Interviewer: The starting design is a 68-residue minibinder: SYLPAIARIVGLVVDKAGKSALAKTLVERYQNFLDDRDEIEDPAERRRFELRFLEIARDYLAQVEAQQ

Its target is a LytR/AlgR family response regulator transcription factor from an unclassified Empedobacter, possibly just one domain: MSFTLKCILIDDEILGLKYLKMLCEQMEDIEVVKAYVDPELFINEIENLDFDFCILDIEMPKINGLQIANLLKEKPFIFSTAYKEYAVDAFDLDATDYIQKPIKKERLQQAVDKVKKRLQNNFSTPNNFYN

How does the design sit?

Designer: Two binder helices make the contacts. On the first, V10, L12, V14 and D15 cover the target's L15, K18, Y19 and M22. On the second, K24, V27 and Y30 meet the target's M22 and Y19, while Q31, L34, D35 and D38 engage its stretch from P102 to K105. All structures and outcomes here come from computation, with no affinity measured.

Interviewer: What happens with V14I and K19F in the binder?

Designer: A large predicted loss. Binder V14 rests against target K18 and M22, and the loop residue K19 grazes target E25. The variant has no reliable pose, so either substitution could be responsible.

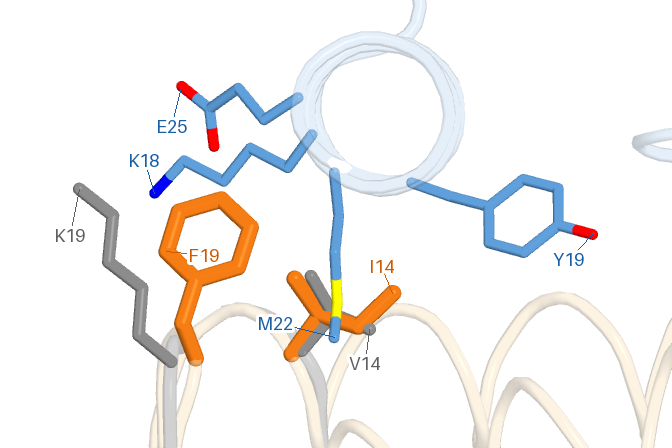
V14I and K19F overlaid on the earlier pose near target K18, Y19, M22 and E25, with old side chains gray, new ones orange and target residues blue. These views use one predicted model apiece and draw its polar contacts as dashes; a bond that most other predictions lack is treated as absent in the text.

Interviewer: And I9L with Y30F?

Designer: The modelled interface is essentially unchanged, so the starting design remains the incumbent, the best so far. Binder position 9 makes no consistent contact either way. F30 keeps the contact with target Y19 and adds P102, suggesting that the tyrosine hydroxyl is dispensable.

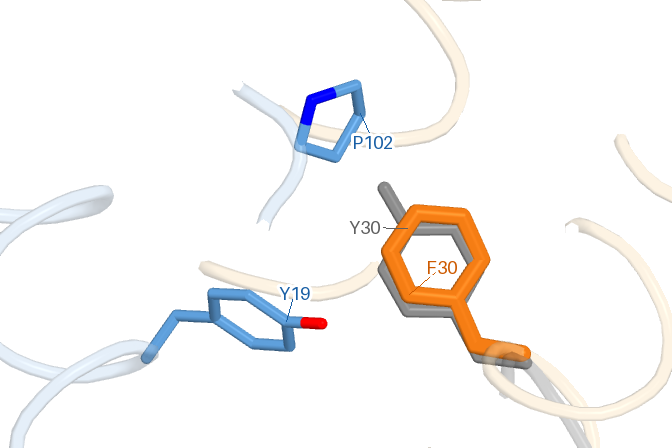
Y30F beside target Y19 and P102.

Interviewer: What about D15Y with L34D?

Designer: That variant is predicted to bind far worse, and its placement is uncertain. Tyrosine cannot keep binder D15's salt bridge to target K18, and aspartate puts a charge where L34 lies against target P102 and K104. Either could be costly.

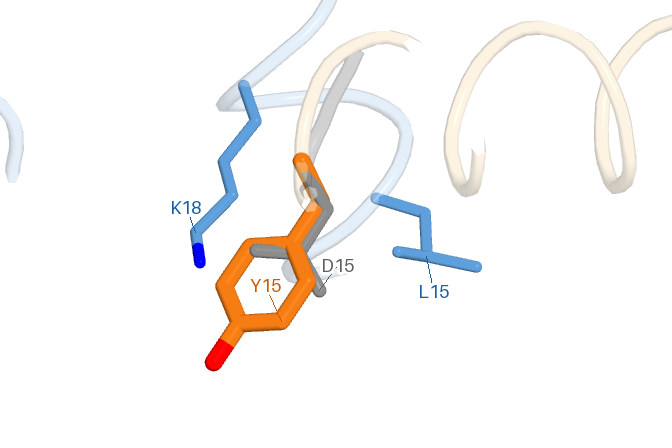
D15Y overlaid on the earlier pose near target L15 and K18.

Interviewer: How do K19E and L34F fare?

Designer: The modelled interface deteriorates sharply, leaving no dependable pose. Binder E19 might repel target E25, while F34, though still hydrophobic, might be too bulky for leucine's place by target P102 and K104.

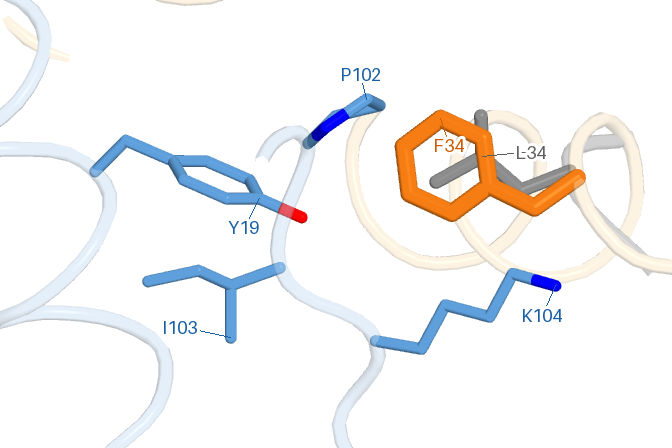
L34F near target Y19, P102, I103 and K104.

Interviewer: Y30L with D35I?

Designer: A heavy predicted loss, with no settled arrangement. The binder gives up both the ring against target Y19 and an acid paired with target K104. Removing D35's charge from beside target E106 apparently does not compensate.

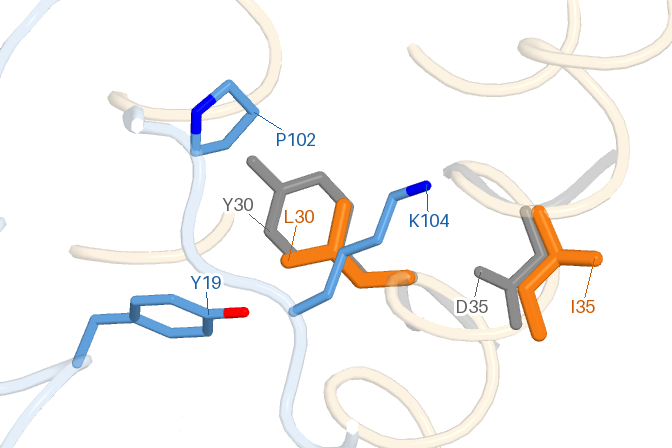
Y30L and D35I overlaid on the earlier pose near target Y19, P102 and K104.

Interviewer: What do V27N and Q31Y do?

Designer: They bring a large predicted loss, and the binder cannot be placed reliably. Binder Q31 hydrogen-bonds to target Y19 and the backbone of I103 and K105, a network tyrosine is unlikely to reproduce. N27 also puts a polar group where valine meets target M22, so the blame may be shared.

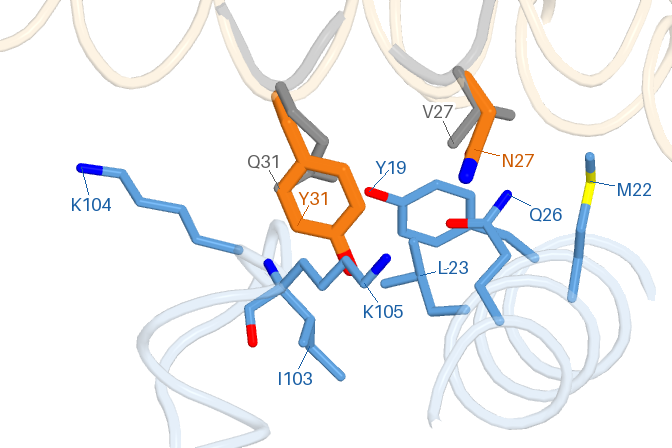
Q31Y and V27N overlaid on the earlier pose near target Y19, M22, I103, K104 and K105.

Interviewer: Take L34E with D38K.

Designer: Predicted binding is much worse, without a trustworthy pose. Binder L34 and D38 both engage target K104, one by packing and one by a salt bridge. Glutamate could in principle pair with that lysine, but it sacrifices hydrophobic surface, and K38 brings a like charge.

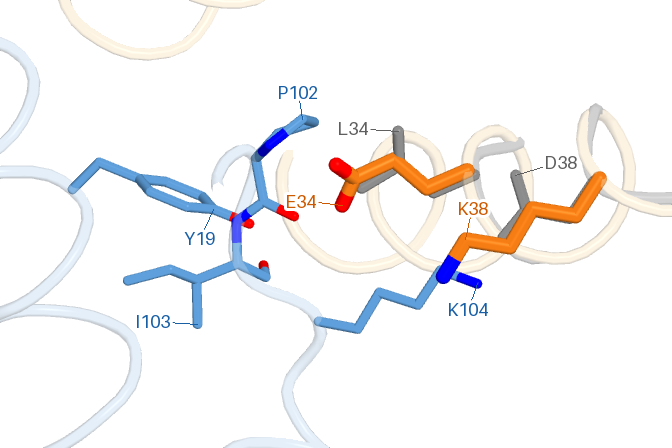
L34E and D38K overlaid on the earlier pose near target P102 and K104.

Interviewer: And K19N with K24L?

Designer: The modelled interface deteriorates badly, and no clear pose emerges. Leucine seems a reasonable replacement for binder K24 against the greasy target M22. Suspicion therefore leans toward losing the binder's K19 near target E25, though this pair cannot establish that.

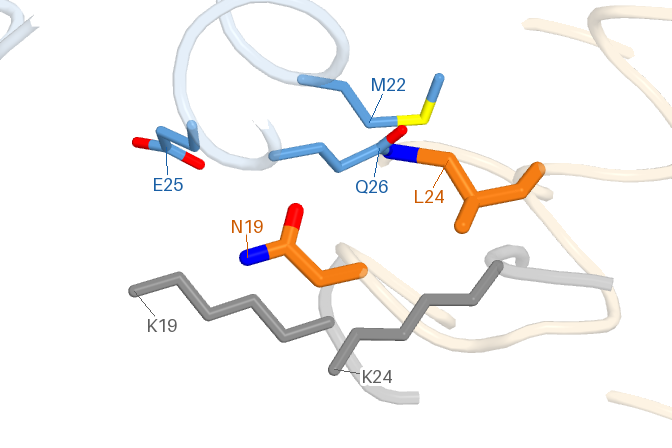
K24L and K19N near target M22, E25 and Q26.

Interviewer: What about K24F and D35E?

Designer: This variant is predicted to bind far worse, with its position unresolved. The ring at binder 24 may fit poorly against target M22. Glutamate keeps binder D35's charge, but its extra length could disturb the pairing with target K104 or approach target E106.

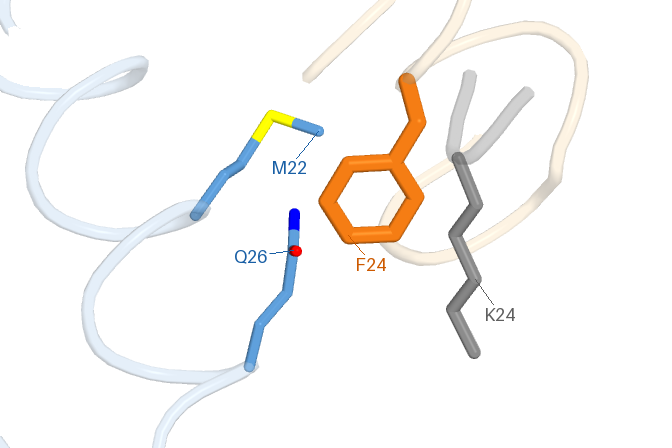
K24F beside target M22 and Q26.

Interviewer: V14L with L34K?

Designer: A steep predicted loss, with no reliable placement. Leucine changes the branching at binder 14, against target K18 and M22, while binder K34 brings a positive charge toward target K104. Each replacement of L34 so far accompanies a loss, though always with a second substitution.

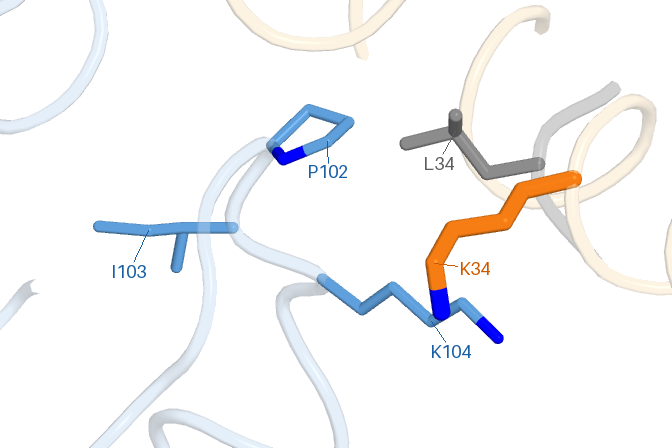
L34K overlaid on the earlier pose near target P102, I103 and K104.

Interviewer: How about R8M and D35G?

Designer: The modelled interface deteriorates severely, and the pose is indeterminate. Binder R8 only brushes target L15. D35G looks the likelier cause, since it removes a salt bridge to target K104 and glycine tends to destabilize helices.

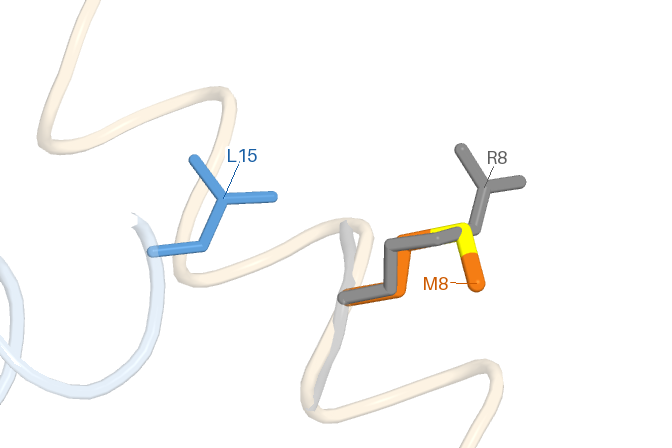
R8M overlaid on the earlier pose near target L15.

Interviewer: What comes of L12V with V14T?

Designer: A large predicted loss, lacking a credible pose. Valine shortens binder L12's reach toward target L15, and threonine puts a hydroxyl into the binder's contact with target K18 and M22. Both plausibly weaken the first helix's hydrophobic face.

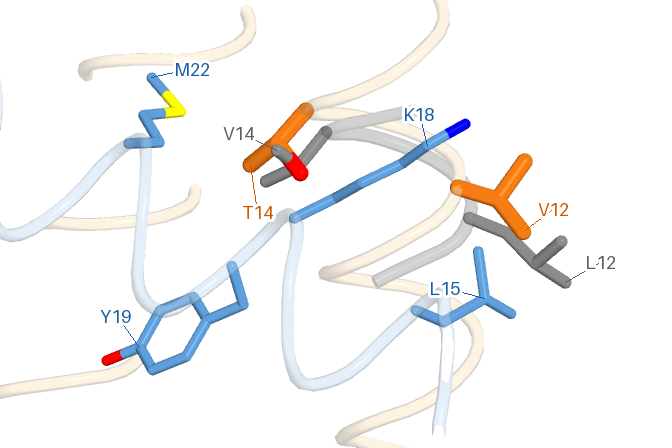
V14T and L12V near target L15, K18, Y19 and M22.

Interviewer: And K19T with K24R?

Designer: The variant is predicted to bind much worse and has no dependable pose. Arginine preserves the charge of binder K24, beside target M22, whereas threonine removes the charge near target E25. Every variant replacing binder K19 has lost heavily, hinting that it matters more than its light contact suggests.

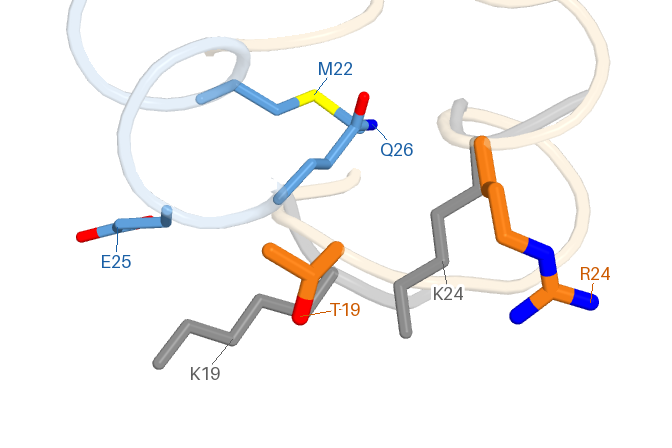
K19T and K24R overlaid on the earlier pose near target M22, E25 and Q26.

Interviewer: Y30W with D38L?

Designer: Here the predicted loss is large, and the placement unclear. Tryptophan may crowd target Y19 where the binder's tyrosine fits, and leucine cannot maintain binder D38's salt bridge to target K104.

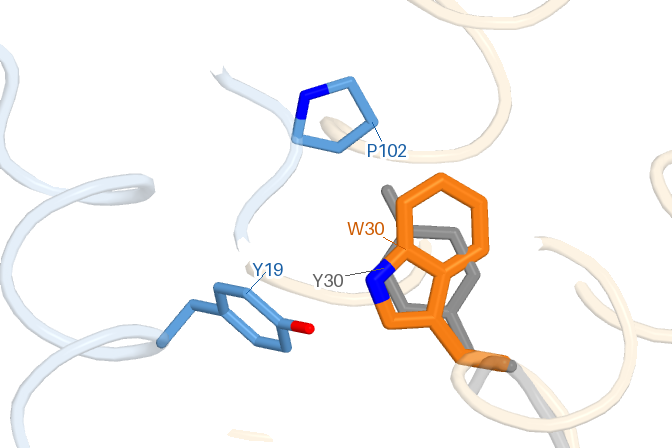
Y30W overlaid on the earlier pose near target Y19 and P102.

Interviewer: What about V14I with Y30F?

Designer: A predicted gain, and this variant becomes the incumbent. Binder I14 keeps target K18 and M22 and now also reaches Y19, while binder F30 contacts target Y19 and P102. Y30F made little difference alongside I9L, so isoleucine's extra carbon may be what helps, alone or together with F30. The result also points toward K19F as the trouble in the first variant.

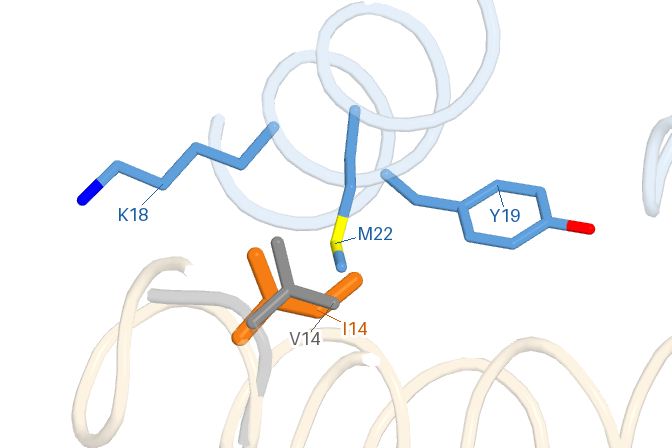
V14I beside target K18, Y19 and M22.

Interviewer: On that incumbent, what do A5R and K24L do?

Designer: The modelled interface improves, and both substitutions are carried forward. Binder position 5 has no consistent contact before or after, and L24 touches target M22 just as lysine does, so the contacts alone don't explain the gain. Leucine may suit methionine better, but arginine's contribution cannot be separated out. The earlier loss with K24L now looks more attributable to K19N, although the background differs.

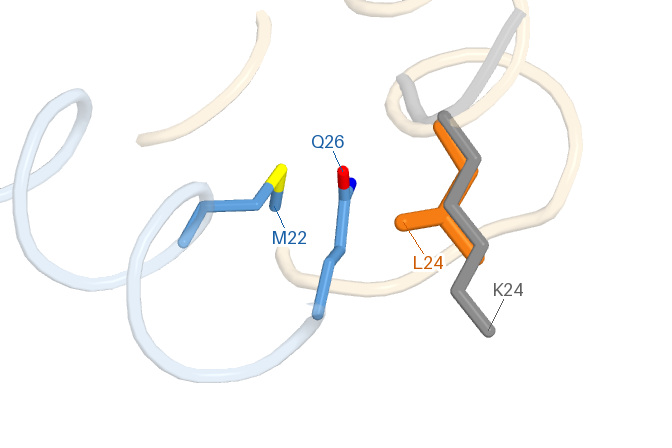
K24L beside target M22 and Q26.

Interviewer: And G11L with G18M?

Designer: A large predicted loss, so the incumbent stays. Binder G11 only skims target L15, whereas L11 lies against both L15 and Y19. Yet other binder contacts disappear: V10 with target Y19, L12 with target L15, and I14 with target K18. In the binder's loop, G18's faint contact with target M22 gives way to no consistent contact for M18. Leucine may wedge the helix away, or methionine may alter the loop.

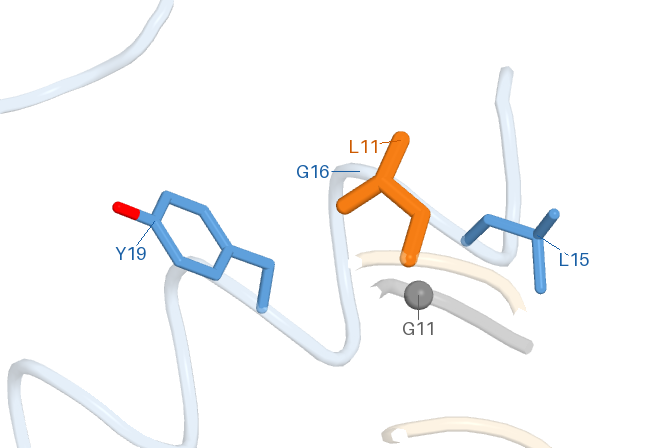
G11L near target L15, G16 and Y19.

Interviewer: Which design is best overall?

Designer: The one carrying A5R, V14I, K24L and Y30F: SYLPRIARIVGLVIDKAGKSALALTLVERFQNFLDDRDEIEDPAERRRFELRFLEIARDYLAQVEAQQ

It is predicted to bind far better than the start, with a confidently modelled interface. In it, binder K19 forms a salt bridge with target E25, and binder L3 contacts target P102.

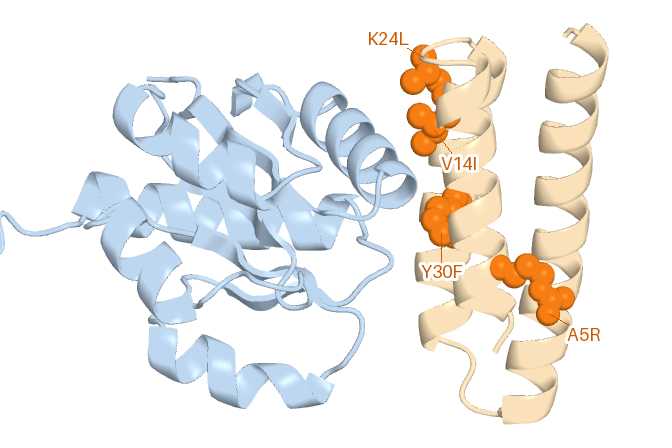
The final complex, with the target pale blue, the binder pale orange and side chains that differ from the start as orange spheres.

Interviewer: What does this target want from a binder?

Designer: The predictions favor closely fitted hydrophobic side chains over the target's L15, Y19, M22 and P102. In the binder, that means V10, L12, isoleucine at 14, leucine at 24, V27, a phenylalanine-sized ring at 30 and L34. Among these, binder Q31 supplies hydrogen bonds to target Y19 and the backbone of I103 and K105. Complementary charges complete the interface: binder D15 with target K18, binder K19 with target E25, and binder D35 and D38 with target K104.

The predictions argue against disturbing those polar partners, putting charge or extra bulk at binder 34, or enlarging the binder's glycines at 11 and 18 together. Since substitutions come in pairs, each single-position preference is an inference. The broad pattern favors modest hydrophobic refinements that leave the existing contacts intact.